Engineer: A phenylalanine sits on a helix of the target, between a run of glutamates and a strand. What protein is this, and what pairs with it in these sequences?

Target: MVDIVLNLESLQKPANATHLAQALKQVSGVTAVHIDPITLQTAVAYDPQKADTFTLVTAAQDNDYRVLTESVTLFVGGMSCASCAFHVETALTDVPGVVAADVDLQTGETAVTITDNEIGLNTLFEAIEEAGYYPSGLVFHQTIIDR

Starting binder: GYRFPFKNNVIPFPNRRVSIEELLEELEKNGESVEREVEVKFSKGSRYLATITLTLEGDDLYLRIDFKKLPN

In silico complex, binder last:
């Protein structure tokens, strides 16, 4: 069993946390859902053989919630072909809290989309090593608006 | 302030934690770029030299990590 936290914003007003909790509980493999009624932080416990972060995010979006995410660029060594890229993408999306991973073979960059900010970047790098590749770096960028 | 996709603006490794806040303080003292090298170890014992660079270019803040694998 695995736990993740989704950070959500309701697109409907008023938000209906009870309806969202019922919808998430209907996803195969979900065993528990807890929604903070003020912040909408949503803890989900699930069987990772039946569901993944993408499945849970899709269910929330289908119920008119926007899932708040962060994106980082990882650099992965040892990739030479499209099947290598797919293995890396799969290894990353198997990490709880990763929504998507997209390798750009032309640039060699891997864009990783994360919803659960409790995961450590070391976990992503270790998933790369388990898949048979090696981490070579990371870039994160932000434009400063309020100093 | 600054916001990174790391809890509490700390880069966590099993053998040490790297504070982005400390790097930001150094950036304010030293101008447009700060670099720090640390040895890190992943959970399975792999060792890397991590070169962490924080760079300010106009209104854009970049965090870069480069890993060089170390012999066991």

Analyst: The target is a cation transporter from Anaerolineales, possibly a single domain of it, and that residue is its Phe125. The 72-residue minibinder meets it with Phe42 and Phe67, and pairs its fifth strand with the target's backbone from Ser136 to Ile144. All structures and outcomes here are computed, with binding predicted from a model's interface score rather than measured.

Engineer: Each step mutates the baseline, the best binder so far. What does p.Tyr48Arg do?

Analyst: It is predicted to be tolerated, with no gain, so Tyr48 stays. On the binder's fourth strand, the tyrosine hydrogen-bonds to target Glu129 and rests against it and Pro135. Arginine offers a salt bridge to Glu129 and a hydrogen bond to the Pro135 backbone, apparently an even trade.

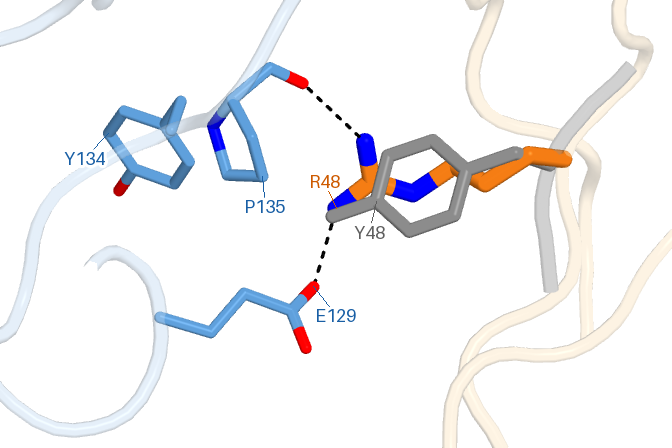
The mutation p.Tyr48Arg, with the old side chain gray, the new one orange, and target Glu129, Tyr134 and Pro135 blue. The close-ups each come from a single predicted structure, whose polar contacts are dashed; the description keeps to bonds found in a majority of the models.

Engineer: What about p.Phe42Lys + p.Ser46Ala + p.Leu63Met?

Analyst: That scores below the baseline. On the binder's third strand, Phe42 covers target Phe125 and Glu126, whereas lysine lies against Glu129. Alanine lacks the hydroxyl that links binder Ser46 to Glu129, while Met63 keeps the backbone bond to target Phe140. Either the missing ring or the missing hydroxyl could be responsible.

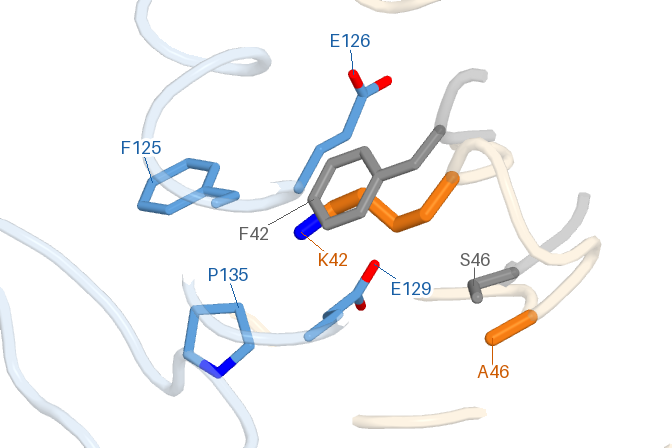
Binder p.Phe42Lys + p.Ser46Ala beside target Phe125, Glu126, Glu129 and Pro135.

Engineer: And p.Leu63Ile alone?

Analyst: It scores level with the baseline and is not kept. This fifth-strand position retains its backbone bond to target Phe140 and adds packing there, while binder Pro14 loses touch with target Asn122. Backbone pairing can plausibly accommodate either side chain.

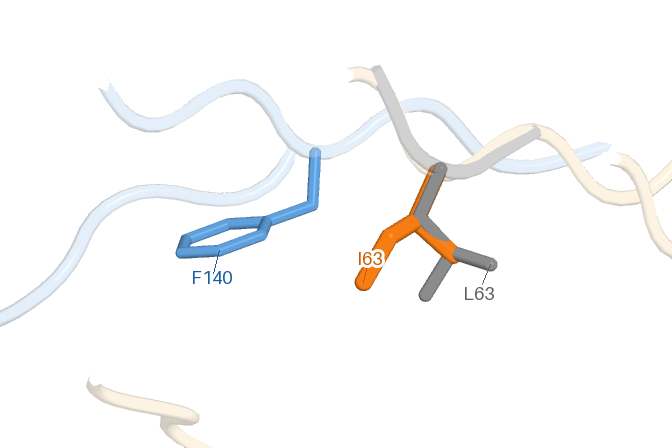
Binder p.Leu63Ile beside target Phe140.

Engineer: How does p.Pro14Asp + p.Ser46Thr + p.Ile65Thr fare?

Analyst: It is a poorer predicted binder. Loop position 14 lets go of target Asn122, and Thr46 only grazes target Glu129, where serine makes a hydrogen bond. Thr65 preserves both backbone bonding and packing with target Leu138, though it is less hydrophobic than isoleucine. The three effects cannot be separated.

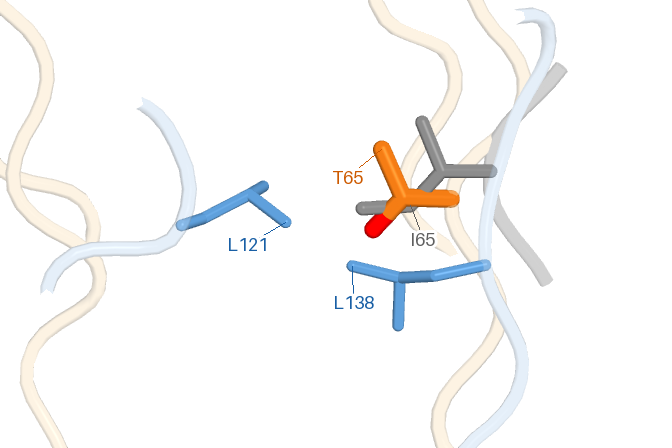
Binder p.Ile65Thr beside target Leu121 and Leu138.

Engineer: What happens with p.Phe67Asp?

Analyst: It is predicted to be severely damaging. Binder Phe67, on the fifth strand, lies against target Phe125, Ser136 and Gly137 and shares a backbone bond with Ser136. With aspartate, no reliable bound arrangement emerges. The likely cause is the cost of burying a charge against a nonpolar patch.

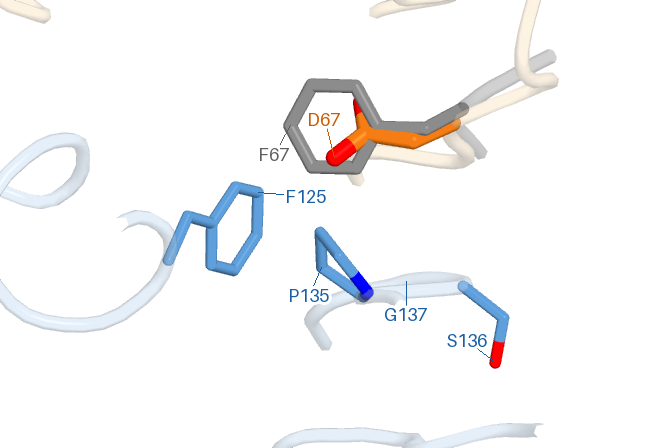
Binder p.Phe67Asp with target Phe125, Pro135, Ser136 and Gly137.

Engineer: And the loop mutations p.Gly1Lys + p.Phe6Leu + p.Ser43Glu?

Analyst: Together they are predicted to be tolerated, and the baseline stands. Position 1 loses a faint contact with target Asp146, and position 6 comes off target Leu121. Glu43 keeps the backbone hydrogen bond to target Glu126, but replaces serine's side-chain bond with packing beside a like charge. Binder Leu63 gains contact with target Leu138, though the contacts do not fully explain the unchanged result.

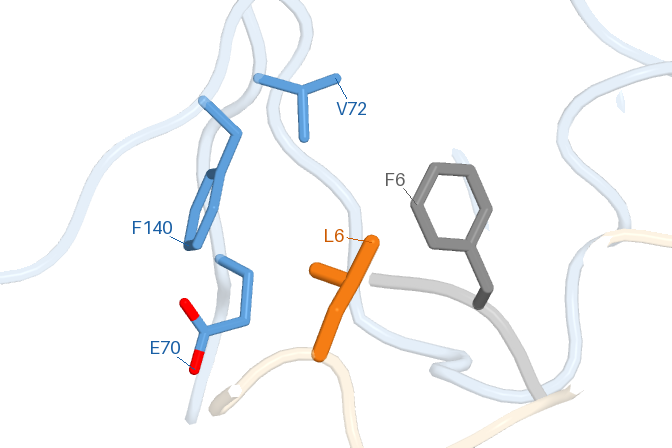
Binder p.Phe6Leu near target Glu70, Val72 and Phe140, with the old binder laid onto the new pose.

Engineer: What comes of p.Phe6Gln + p.Lys44Trp + p.Phe67Asp?

Analyst: It scores far below the baseline. The binder cannot be placed with confidence, so there are no new contacts to read. The mutations remove the ring that meets target Leu121 and the lysine that pairs with target Glu130, but Asp67 already causes such a collapse alone and probably suffices here.

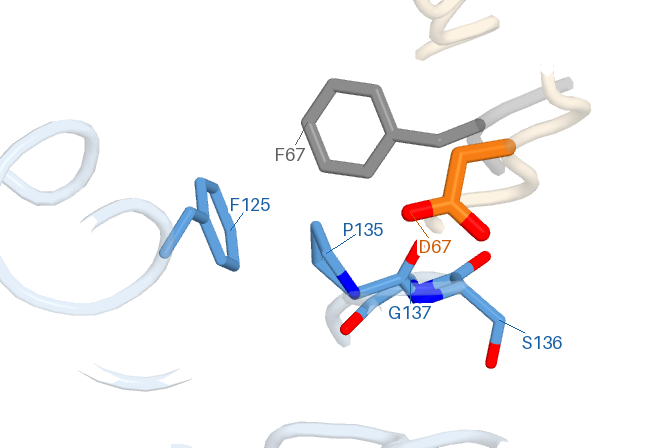
Binder p.Phe67Asp, laid onto the earlier pose, with target Phe125, Pro135, Ser136 and Gly137.

Engineer: How about p.Lys7Glu + p.Leu56Val + p.Phe67His?

Analyst: It is far inferior by the score. Binder Glu7 loses the salt bridge to target Glu118 but gains backbone bonds to Ile119 and Leu121, and Val56 gives up only marginal contacts. His67 merely brushes target Tyr134 and Pro135, without the Phe125 packing or Ser136 bond, and binder Tyr48 loses its bond to target Glu129. The more polar ring may loosen this end of the interface, though it is not tested alone.

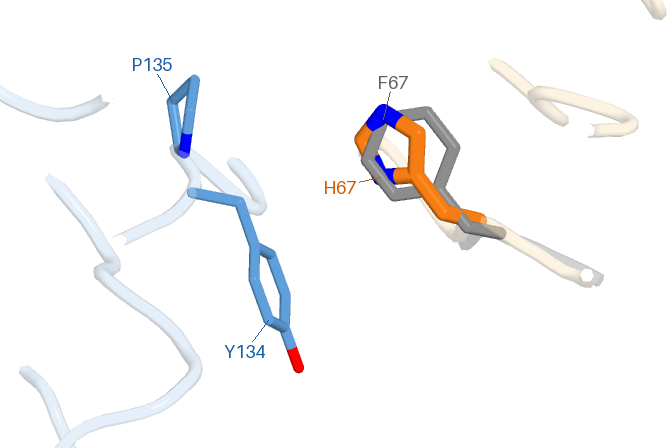
Binder p.Phe67His near target Tyr134 and Pro135, with the old binder laid onto the new pose.

Engineer: What does p.Phe67Leu do?

Analyst: It is predicted to be advantageous and becomes the baseline. Leucine keeps the contacts with target Phe125 and Ser136, backbone bond included, and exchanges Gly137 for Pro135. The patch seems to need no aromatic ring, and a smaller hydrophobic side chain may fit it more comfortably.

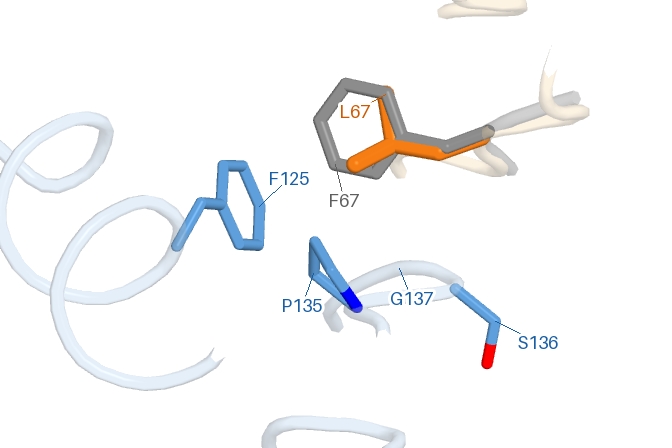
Binder p.Phe67Leu with target Phe125, Pro135, Ser136 and Gly137.

Engineer: From there, what about p.Tyr48Lys + p.Tyr62Phe + p.Leu67Ile?

Analyst: That is a much poorer predicted binder. Lys48 forms a salt bridge with target Glu129 but lacks tyrosine's contact with Pro135. Ile67 also loses Pro135 while holding target Phe125 and Ser136, and Phe62 still meets target His141. Uncovering the proline from two sides is a plausible cause, with no single mutation isolated.

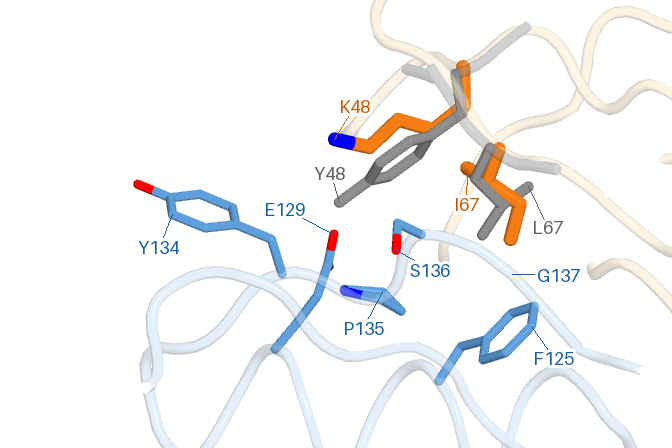
Binder p.Tyr48Lys + p.Leu67Ile with target Phe125, Glu129 and Tyr134 through Gly137.

Engineer: And p.Tyr2Ser + p.Ser43Asp + p.Tyr48Phe?

Analyst: It scores far below the baseline. Binder position 2 trades packing against target Ile144 for a backbone hydrogen bond to Gln142. Asp43 loses both bonds to target Glu126 and puts a negative charge beside it. Phe48, lacking a hydroxyl, cannot bond to target Glu129 and hardly reaches Pro135. Lost bonds to the acidic helix probably contribute.

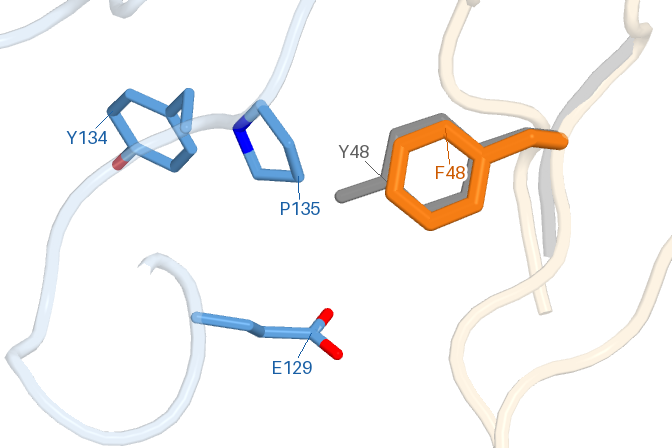
Binder p.Tyr48Phe beside target Glu129, Tyr134 and Pro135.

Engineer: How does p.Lys44Arg compare?

Analyst: It scores about the same, so lysine stays. In this baseline the loop lysine only skims target Glu130, and arginine makes a salt bridge with it. Such pairs often add little when water competes for them.

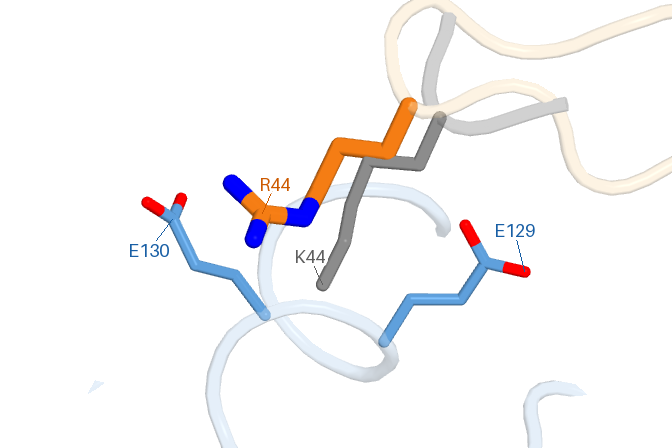
Binder p.Lys44Arg beside target Glu129 and Glu130.

Engineer: What about p.Arg64Val?

Analyst: It is predicted to be tolerated, but is not carried forward. Both side chains lean on target Val139 from the fifth strand, suggesting that the charge matters little here.

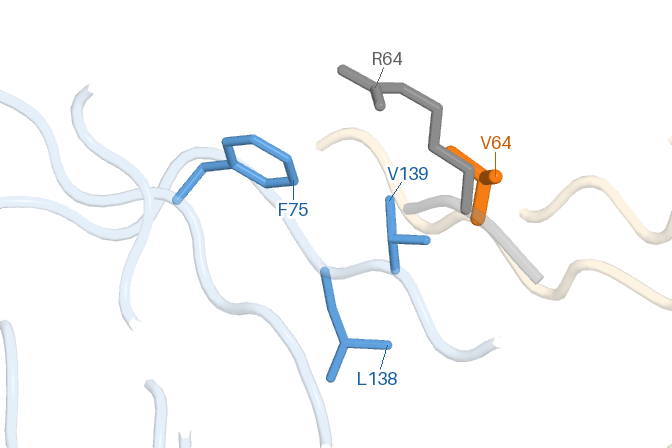
Binder p.Arg64Val with target Phe75, Leu138 and Val139.

Engineer: And p.Leu67Met?

Analyst: It is inferior by the score. Methionine retains target Phe125 and the Ser136 backbone bond but loses Pro135. Hydrophobicity alone seems insufficient, and leucine's forked tip may fill this space better than a flexible, unbranched chain.

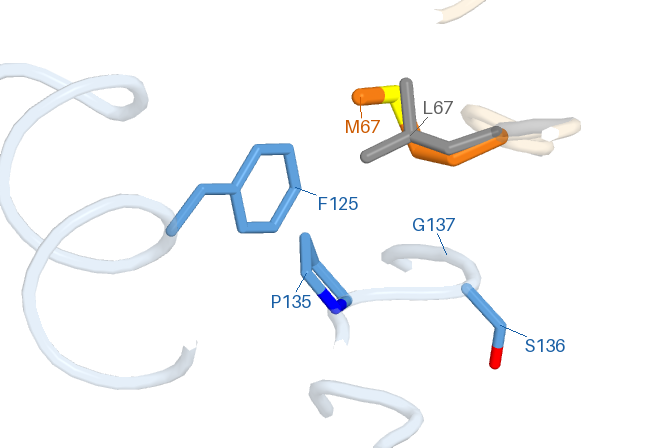
Binder p.Leu67Met with target Phe125, Pro135, Ser136 and Gly137.

Engineer: What follows from p.Phe4Ser + p.Arg64Leu + p.Ile65Met?

Analyst: The combination is predicted to be strongly damaging. Binder Ser4 scarcely reaches target Phe140, where the ring packs, and binder Pro5 leaves target Ile114, although binder Tyr2 moves onto Phe140. Leu64 keeps target Val139, and Met65 adds target Phe125 to its Leu138 contacts. A loosened N-terminal loop or crowding by methionine could explain the drop.

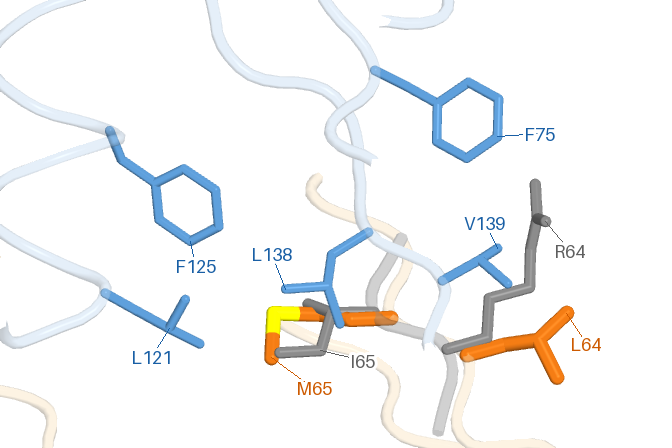
Binder p.Arg64Leu + p.Ile65Met with target Phe75, Leu121, Phe125, Leu138 and Val139.

Engineer: How does p.Pro12Glu + p.Tyr62Trp + p.Asp66Val fare?

Analyst: It is superior by the score, and all three mutations enter the baseline. Binder Trp62 spans target Val139 and His141, where tyrosine meets only His141. Glu12 on the first strand and Val66 on the fifth remain at the fringe of the interface, though valine generally suits a strand better than aspartate. Binder Phe6 gains target Val72, Ile114 and Leu124, while binder Tyr48 and Asp60 shed some packing. Broader hydrophobic contact may be the reason, but no one mutation can take the credit.

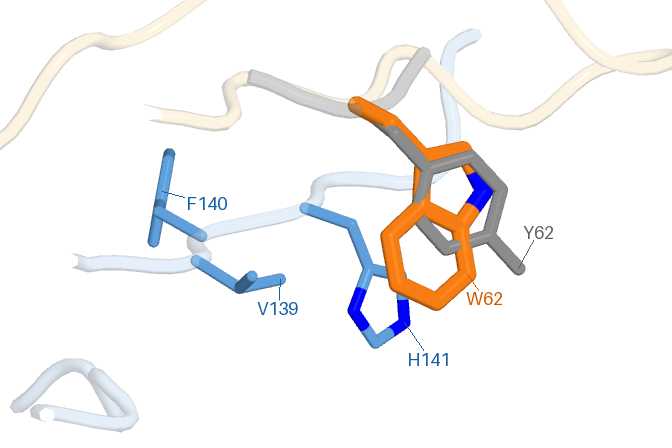
Binder p.Tyr62Trp beside target Val139, Phe140 and His141.

Engineer: What does p.Phe42Trp do on that baseline?

Analyst: It scores below it. Tryptophan keeps target Phe125 and Glu126 and bonds to the Asn122 backbone, but gives up Glu129 and Pro135. Elsewhere, binder Phe6 loses target Leu124 and binder Phe13 loses Asn122. The bulkier ring may push its neighbours out of place.

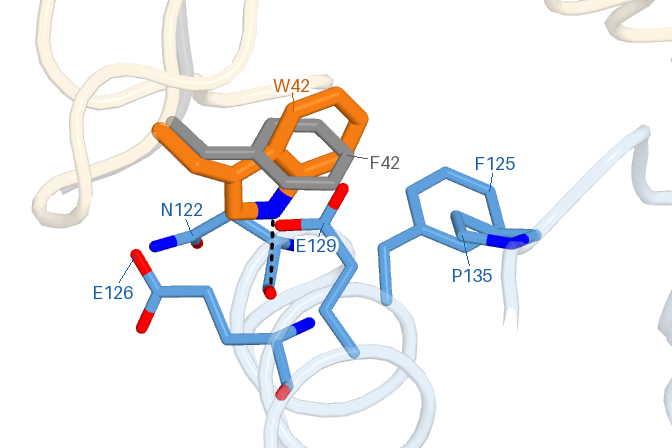
Binder p.Phe42Trp with target Asn122, Phe125, Glu126, Glu129 and Pro135.

Engineer: And p.Lys44Arg in this setting?

Analyst: It again scores level, and lysine remains. This time lysine has the salt bridge to target Glu130 and arginine simply rests against it. Neither gaining nor losing that bridge appears to matter much.

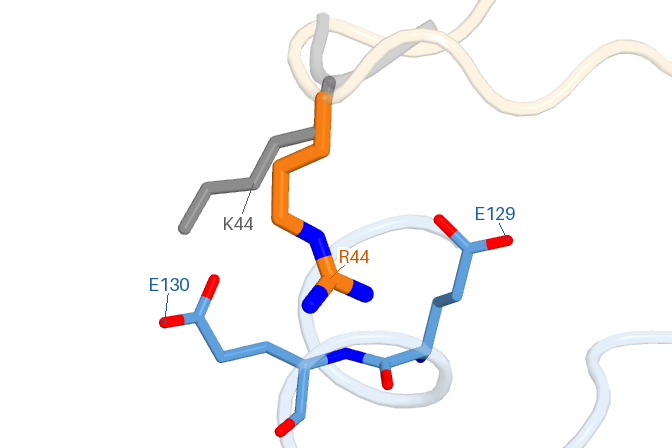
Binder p.Lys44Arg near target Glu129 and Glu130.

Engineer: What about p.Phe42Met?

Analyst: It is predicted to be tolerated, leaving the baseline unchanged. Methionine covers target Phe125, Glu126 and Glu129, though not Pro135. Binder Phe6 loses target Leu124 here too, so those two losses alone are unlikely to explain the tryptophan result. A moderately sized hydrophobic side chain seems sufficient.

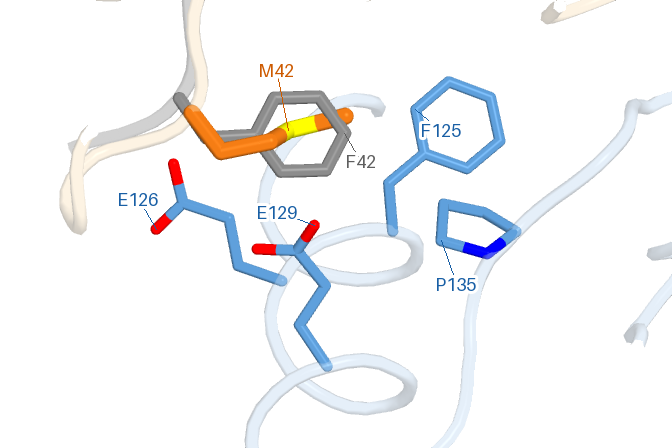
Binder p.Phe42Met with target Phe125, Glu126, Glu129 and Pro135.

Engineer: Which design is best overall?

Analyst: The one carrying p.Pro12Glu + p.Tyr62Trp + p.Asp66Val + p.Phe67Leu. It scores far above the start, with a confidently predicted interface, and its sequence is: GYRFPFKNNVIEFPNRRVSIEELLEELEKNGESVEREVEVKFSKGSRYLATITLTLEGDDLWLRIVLKKLPN

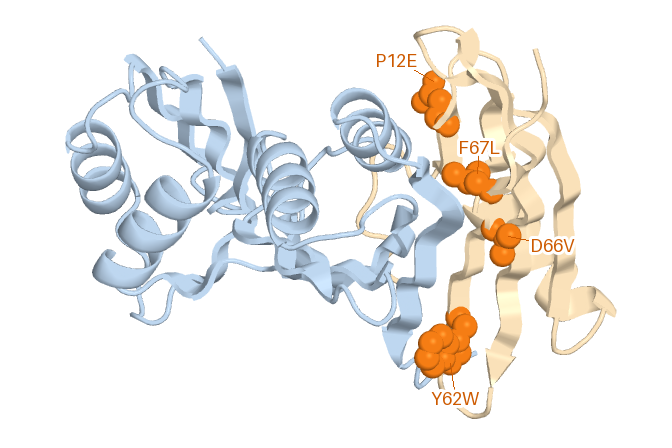
The whole final complex, with the target pale blue, the binder pale orange, and side chains that differ from the start as orange spheres.

Engineer: So what does this target want from a binder?

Analyst: The predictions favor backbone pairing between binder positions 59 to 67 and target Ile144 to Ser136, with hydrophobic cover for target Phe125 and Pro135. At binder position 67, leucine is preferred to phenylalanine and methionine. Position 42 suits phenylalanine or methionine, while 63 accepts isoleucine and 64 valine. Trp62, Val66 and Glu12 are favored as a set, in a design where binder Phe6 and Ile65 also meet the nonpolar surface around target Leu121.

Along the acidic helix, they favor hydrogen-bond donors: binder Ser43 for target Glu126, and binder Ser46 plus tyrosine or arginine at 48 for target Glu129. Position 44 takes lysine or arginine equally.

They argue most clearly against aspartate at binder position 67, and also against tryptophan at 42. Histidine or isoleucine at 67, lysine at 42, aspartate at 43, lysine or phenylalanine at 48, serine at 4 and replacements of Ser46 or Ile65 deserve caution, though each appears only in combination with other mutations.